The target is bacterial triosephosphate isomerase.

Target sequence: MFKGPAETQAFLDEFEEPAGVDVVLCPPYVSLRSAVATGRTVYAQNVHWEPTGAYTGEVSAEMLLELGVGGALVGHSERRQLFGETDATVARRARTALRAGLGVIACVGETLEQRESGDTELVLKIQVEAIAFAAGGDERLVIAYEPVWAIGTGRTATPAQAQDAHEFIKDLLDVPVLYGGSVKPENAAELLAQDAIDGALVGGASLDPTSFAAICRAASTS

Starting binder sequence: MRITRELQKLLDTMTDAEFEEFFRIFENRERLRRDPGVSSVTADRVYDEAGDRHVASLRARARRQ

Predicted complex (target, then binder):
């Protein structure tokens, strides 16, 4: 997600979207208009819970709807770690987005320290409960499991680790769950073959249109 | 807690005020878990009890409507 408007347009000119797969593009705010103009499904990388007010620099759900954006990510691990987002603020963002008519991809995931301490399930339980209470029964909710130790590091969960976490999440809340831990063309088929993994949230590999298309094709054959 | 479809439907009925009360339950858990004078077991128990009370309150309101 490091592309300005011109780079986003160049990506989209090359990107061949495969049939049989739902593809959602999540460019930064400055590139949302360019991406929407191509007719593709576009989500923002964040959304604020207040419609207006003293929240300089924040983007409301109404602003995104006016652009033609279909939804938003909430609770991405980088925002939780670097910008102080909590389970409570993630819930507030999700509720506001869904009630405004946006879809939501809500991110959950444990840190390495939490996994090594044996706290993975407790961490995921709290994160998922906050999102579920905010979303109620809204069908536009999707969860992304992002083990923090696997994001942007080239490391990923084993298929068994990912499957176990996804099963736990789906047992708590029956919604689609995406895996988001350094998915690449070479590992996508094995990860997406797991019964509880409903798709992928792709970071670095999505910067290259050929690599992203290959990951999308792996999803369509799984 | 397992979030059943029945519970999902109940949660859909929350007013903004009820959601804000629920929001405070999560904030309080995080505050208690940072407090060195409070064990993690106690913080989690307070969270679970507050959550249960909030759901019970929602059920009671739904029955009146």
């Amino acid at each position: 997600m490091f592309k300005g408007p011109a780079e986003t347009q160049a990506f989209l000119d090359e990107f061949e979207e495969p049939a049989g797969v739902d593809v959602v593009l999540c460019p930064p705010y400055v590139s949302l208009r360019s991406a929407v103009a191509t007719g593709r499904t576009v989500y923002a990388q964040n959304v604020h819970w207040e419609p207006t007010g003293a929240y300089t620099g924040e983007v409301s759900a109404e602003m995104l709807l006016e652009l033609g954006v279909g939804g938003a990510l909430v609770g991405h691990s980088e925002r939780r770690q670097l910008f102080g987002e909590t389970d409570a603020t993630v819930a507030r963002r999700a509720r506001t987005a869904l009630r405004a008519g946006l879809g939501v991809i809500a991110c959950v995931g444990e840190t390495l320290e939490q996994r090594e301490s044996g706290d993975t399930e407790l961490v995921l339980k709290i994160q998922v409960e906050a999102i579920a209470f905010a979303a109620g029964g809204d069908e536009r909710l999707v969860i992304a499991y992002e083990p923090v130790w696997a994001i942007g590091t080239g490391r990923t969960a084993t298929p068994a680790q990912a499957q176990d976490a996804h099963e736990f999440i789906k047992d708590l809340l029956d919604v689609p769950v995406l895996y988001g831990g350094s998915v690449k063309p070479e590992n996508a088929a094995e990860l997406l073959a797991q019964d509880a993994i409903d798709g992928a949230l792709v970071g670095g590999a999505s910067l290259d249109p050929t690599s992203f298309a290959a990951i999308c094709r792996a999803a369509s054959t799984s | 807690m397992r979030i059943t479809r029945e519970l999902q439907k109940l949660l859909d009925t929350m007013t903004d005020a009820e959601f804000e009360e629920f929001f405070r339950i999560f904030e309080n858990r995080e505050r208690l878990r940072r407090d060195p004078g409070v064990s993690s077991v106690t913080a989690d128990r307070v969270y679970d009890e507050a959550g249960d009370r909030h759901v019970a309150s929602l059920r009671a309101r739904a029955r009146r409507q």

All structures here are modeled, and every binding outcome is predicted from them rather than measured.

Trial 1 makes G51R in the binder, and predicted binding improves greatly. Gly51, in the third helix, has no lasting contact with the target. Arginine reaches the target's Glu129 and forms a salt bridge, which appears to outweigh the nearby positive charge of the target's Lys125. This variant becomes the working design.

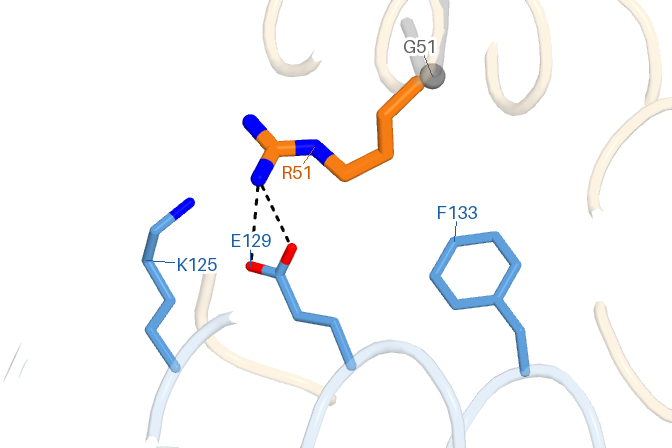
G51R, with the old residue in gray, the new side chain in orange and target Lys125, Glu129 and Phe133 in blue. In every panel, a dashed line is a polar contact in that particular model; a bond that most other predictions lack is treated as absent in the text.

Carrying L11R and F19I in trial 2, the binder is predicted to interact far more weakly than the working design. Binder Leu11 normally rests against target Phe133 and Gly136, and binder Phe19 against target Ala91, Arg92, Arg95 and Ala134. The variant cannot be placed reliably on the target. Disrupted hydrophobic packing is a plausible cause, though neither mutation can be blamed alone. Both are dropped.

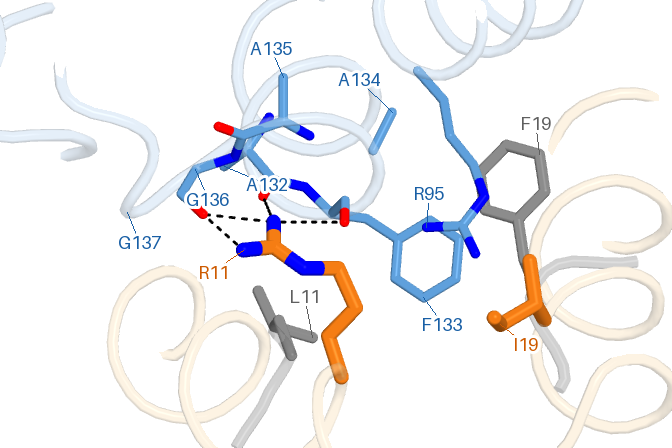
L11R and F19I with target Arg95 and the stretch from Ala132 to Gly137.

In trial 3, F22N lowers predicted binding. Phe22, in the binder's second helix, lies against target Phe133, and asparagine keeps that contact while binder Arg51 also reaches the ring. The contacts do not readily explain the loss, and Phe22 stays.

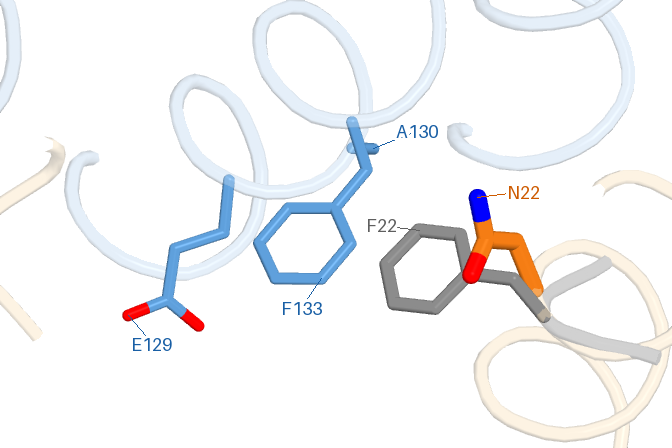
F22N beside target Glu129, Ala130 and Phe133.

With Q8I in trial 4, the binder is expected to grip the target less well. Gln8, in its first helix, lies along the target loop at Gly136 and Gly137, whereas isoleucine only grazes these and target Leu173. A branched, nonpolar side chain may fit this exposed backbone poorly. Gln8 is retained.

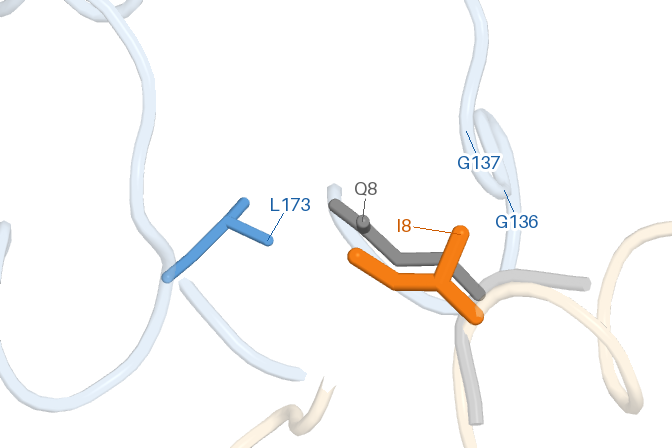
Q8I near target Gly136, Gly137 and Leu173.

Trial 5 introduces F23I, and the consequence for predicted binding is a gain. Both side chains, on the binder's second helix, touch target Ala88 and Arg92. With the partners unchanged, one inference is that the smaller isoleucine fits more comfortably against this target helix. F23I joins G51R in the working design.

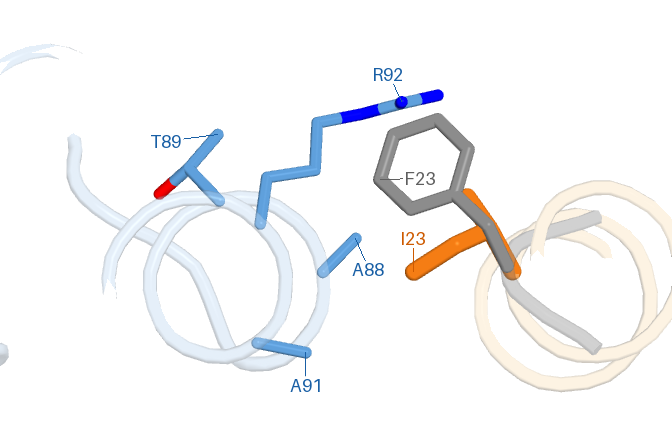
F23I with target Ala88, Thr89, Ala91 and Arg92.

Trial 6 repeats Q8I on the updated working design, and predicted binding worsens sharply. Isoleucine again trades glutamine's fit along target Gly136 and Gly137 for glancing contact. This time binder Leu11 also loses target Gly136, and binder Val55 loses target Phe133, which may account for the larger penalty. The mutation is discarded.

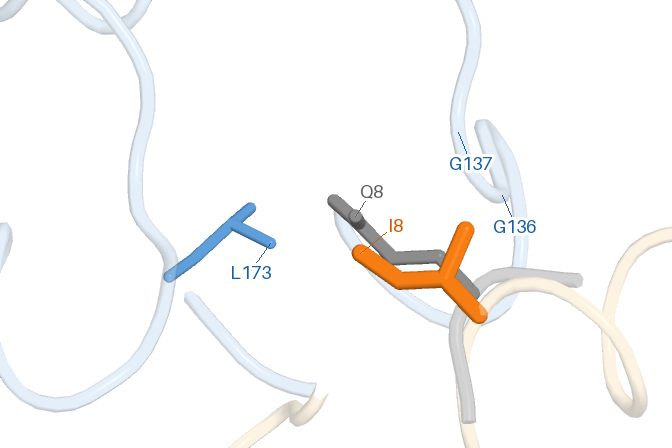
Q8I in the Ile23 binder, near target Gly136, Gly137 and Leu173.

Carrying E27V in trial 7, the binder forms a much weaker modeled interaction than the working design. Glu27, in its second helix, touches target Ala88, while valine meets target Ile126 instead and the whole binder shifts. The backbone hydrogen bond to target Leu172 passes from binder Ile3 to Met1, which loses its own bond to target Glu129. This rearrangement may be the cost, and Glu27 stays.

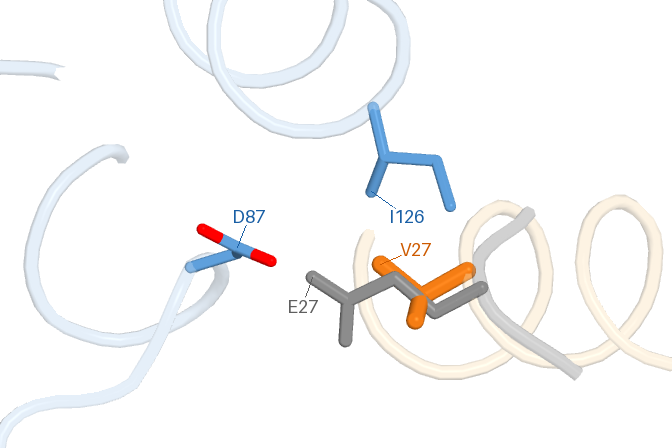
E27V near target Asp87 and Ile126, with the old binder laid onto the new pose.

In trial 8, M14D keeps predicted binding steady. Met14, in the loop between the binder's first two helices, hydrogen-bonds through its backbone to target Arg95. Aspartate instead forms salt bridges with target Arg95 and Arg99. Such pairs may only just repay the cost of drawing charges out of water. The working design is unchanged.

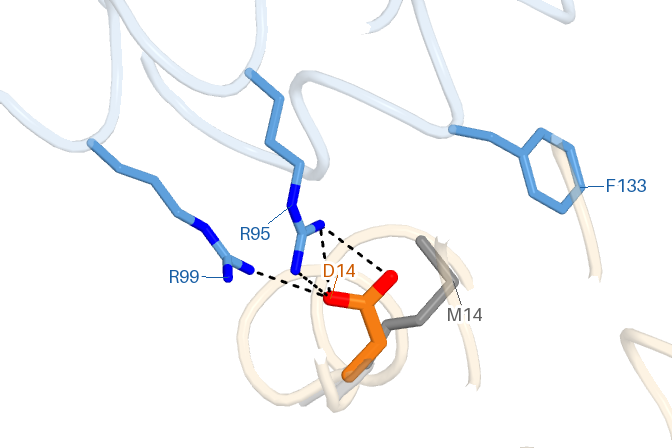
M14D with target Arg95, Arg99 and Phe133.

With Y47F and D48R in trial 9, the binder's predicted grip is about the same. On its third helix, Phe47 keeps tyrosine's contact with target Ile126 but lacks the hydroxyl that bonds to target Glu129. Arg48 gives up aspartate's salt bridge to target Lys125 and finds no stable partner. Neither polar link seems essential, although the mutations are only assessed together. Neither is kept.

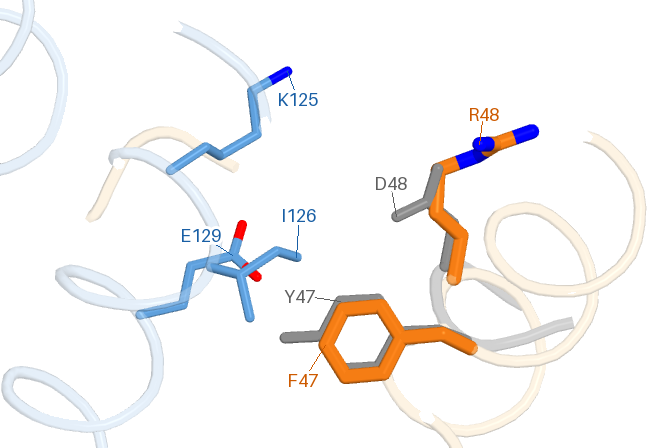
Y47F and D48R with target Lys125, Ile126 and Glu129.

Trial 10 introduces I23W, and the result is a loss in predicted binding. Tryptophan still meets target Ala88 and Arg92, but binder Met1 loses its contact with target Phe133, and binder Leu11 with target Gly136. As isoleucine also outperforms phenylalanine, a bulky ring here probably hinders close seating. Ile23 remains.

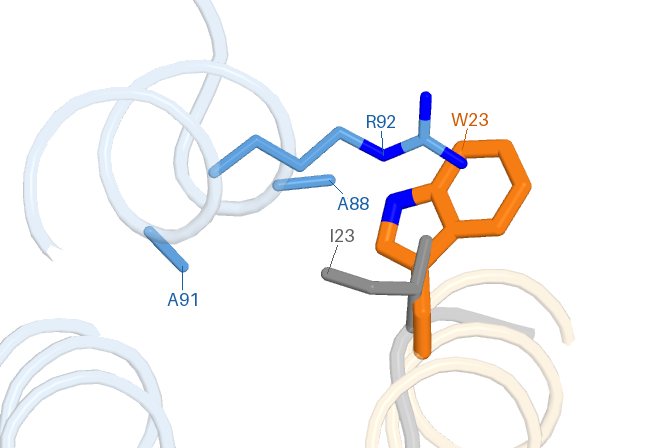
I23W beside target Ala88, Ala91 and Arg92.

Trial 11 makes M1Y, and predicted binding worsens greatly. At the binder's N terminus, Met1 touches target Phe133 and makes a backbone hydrogen bond to target Glu129. Tyrosine does neither and simply leans on Glu129. Binder Ile3 and Arg51 also lose packing against target Leu172 and Glu129, respectively, suggesting that the ring unsettles its neighbors. Met1 is retained.

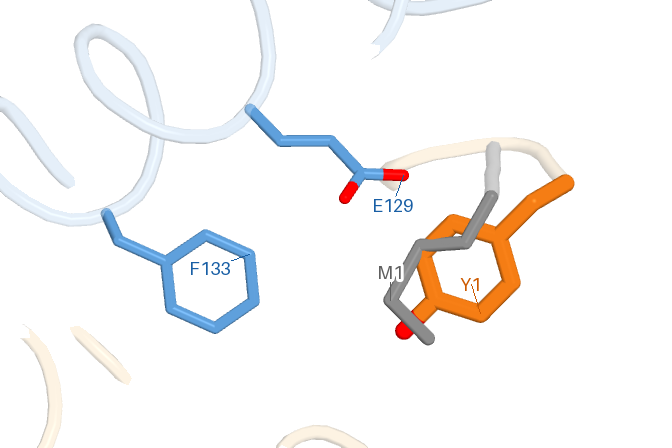
M1Y with target Glu129 and Phe133.

Carrying F26L and R29L in trial 12, the binder is predicted to bind more strongly than the working design. On its second helix, Phe26 contacts target Ile126, Glu129 and Ala130, whereas Leu26 sits against target Ala88 and Ala130. Leu29 keeps arginine's contact with target Ile126, without the charge. Binder Met14, Phe22 and Glu30 gain contacts with target Phe133, Ala130 and Thr86, respectively. The leucines may let the helix settle better onto this nonpolar patch, but their separate contributions are unknown. Both are carried forward.

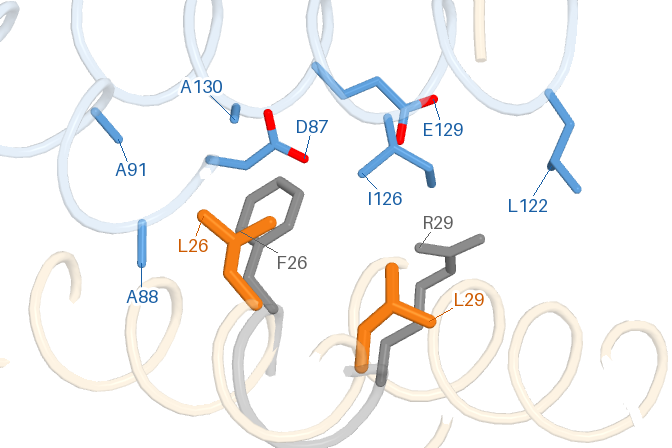
F26L and R29L among target Ala88, Leu122, Ile126, Glu129 and Ala130.

In trial 13, D12S leaves predicted binding level. Asp12, in the binder's first helix, touches target Gly136 and hydrogen-bonds to the backbone of target Gly137. Serine keeps only the former contact, so the hydrogen bond seems to add little. The working design keeps Asp12.

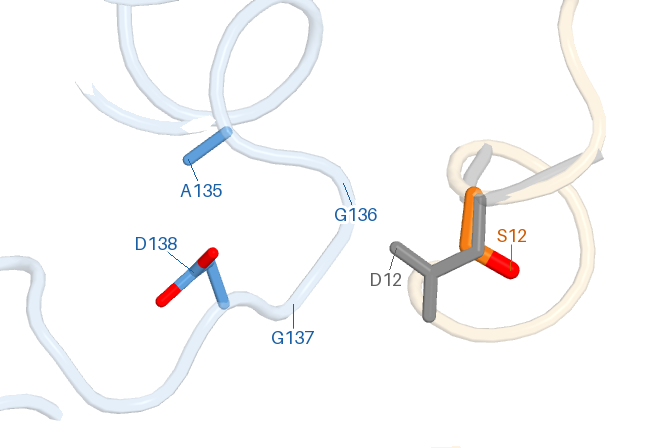
D12S beside target Ala135, Gly136, Gly137 and Asp138.

With L11M in trial 14, the binder is expected to hold the target about as well as before. Methionine preserves leucine's contact from the first helix to target Phe133 and also reaches target Ala132. A hydrophobic side chain of similar size apparently does the same job. The mutation is not adopted.

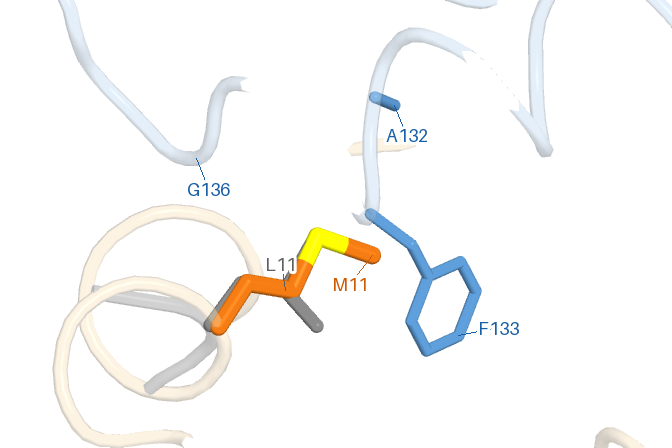
L11M with target Ala132, Phe133 and Gly136.

Trial 15 introduces Y47K, and the predicted effect on binding is a loss. Lysine replaces tyrosine's hydrogen bond to target Glu129 with a salt bridge, but leaves target Ile126 and brings a like charge near target Lys125. Binder Asp48 also ends up close to the negative Glu129. Given the tolerance of phenylalanine in trial 9, lost ring packing and charge repulsion are likely causes. Tyr47 stays.

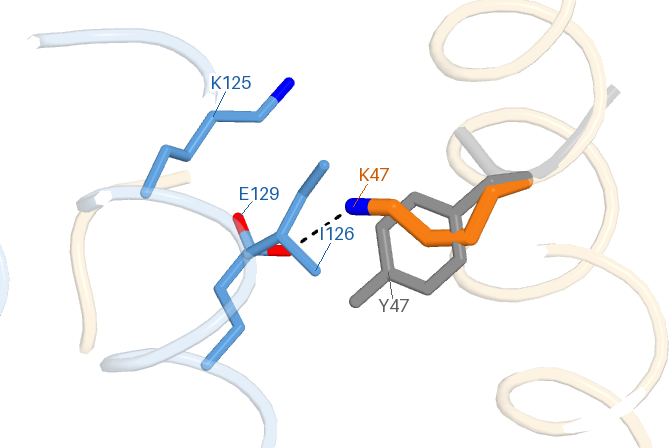
Y47K with target Lys125, Ile126 and Glu129.

Trial 16 combines D12S and A43L, and predicted binding holds steady. Binder Ser12 loses aspartate's bond to target Gly137 and only brushes Gly136. Position 43, in the binder's third helix, makes no consistent target contact as either residue. New polar links from binder Ser40 and Asp44 to target Asp119 and Lys125 accompany lost packing elsewhere, with no evident net benefit. Neither mutation is kept.

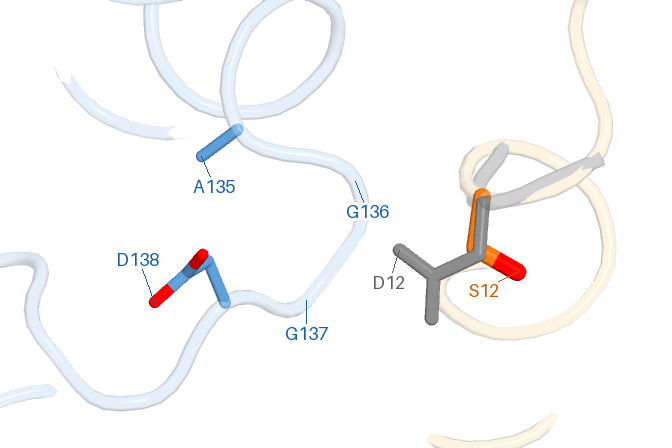
D12S, one of the paired mutations, with target Ala135 through Asp138.

Carrying L11I in trial 17, the binder matches the working design in predicted strength. Isoleucine maintains leucine's contact with target Phe133 and adds target Gly136. As with methionine, covering the ring seems to matter more than exact shape. Leu11 remains.

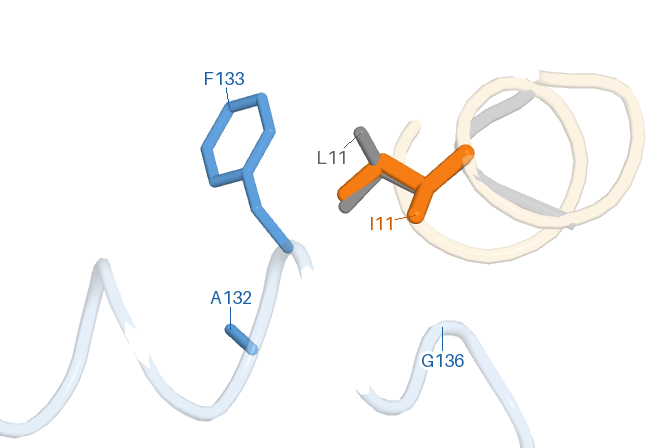
L11I with target Ala132, Phe133 and Gly136.

In trial 18, F22Q leaves predicted binding about the same. Glutamine stays against target Phe133 but loses phenylalanine's contact with target Ala130, so an aromatic ring appears dispensable here. Its extra length may explain why it fares better than asparagine, though the surrounding binder has also changed since trial 3. Phe22 is kept.

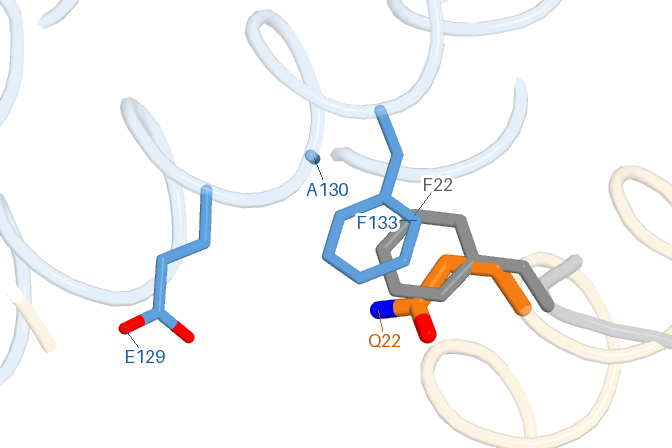
F22Q beside target Glu129, Ala130 and Phe133.

The best design overall is that of trial 12, carrying F23I, F26L, R29L and G51R. It is predicted to bind far better than the starting binder, and its interface is modeled with confidence.

Final sequence: MRITRELQKLLDTMTDAEFEEFIRILENLERLRRDPGVSSVTADRVYDEARDRHVASLRARARRQ

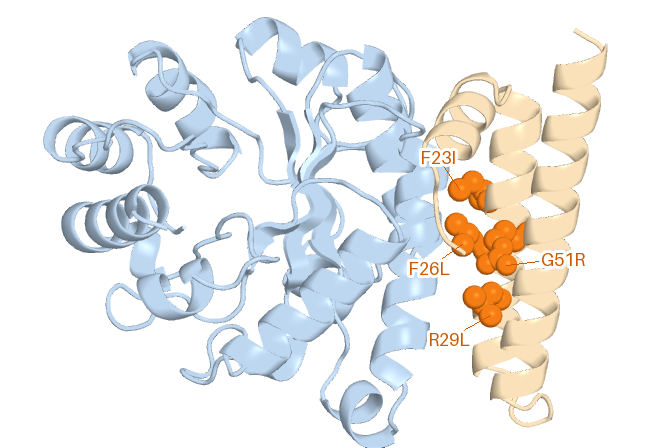
The final complex, with the target in pale blue, the binder in pale orange and the side chains that differ from the start as orange spheres.

The predictions favor a binder that lays medium-sized aliphatic side chains across the target's helices: isoleucine at position 23 against target Ala88 and Arg92, and leucines at 26 and 29, assessed as a pair, over target Ala88, Ala130 and Ile126. They strongly favor arginine over glycine at binder position 51, opposite target Glu129. Target Phe133 is a hub, met by binder Met1, Leu11, Met14, Phe22, Arg51 and Val55. Position 11 accepts leucine, methionine or isoleucine, and position 22 tolerates glutamine. The favored binder also keeps Gln8 along the target's glycine loop, Phe19 against target Ala91 and Ala134, and an aromatic ring at 47 beside target Ile126, while the polar links at 12, 14 and 48 appear more negotiable.

The predictions argue against large rings at binder positions 1 and 23, isoleucine at 8, asparagine at 22, valine at 27, lysine at 47, and L11R combined with F19I. An added salt bridge does not by itself ensure a predicted gain, particularly where it displaces nonpolar packing.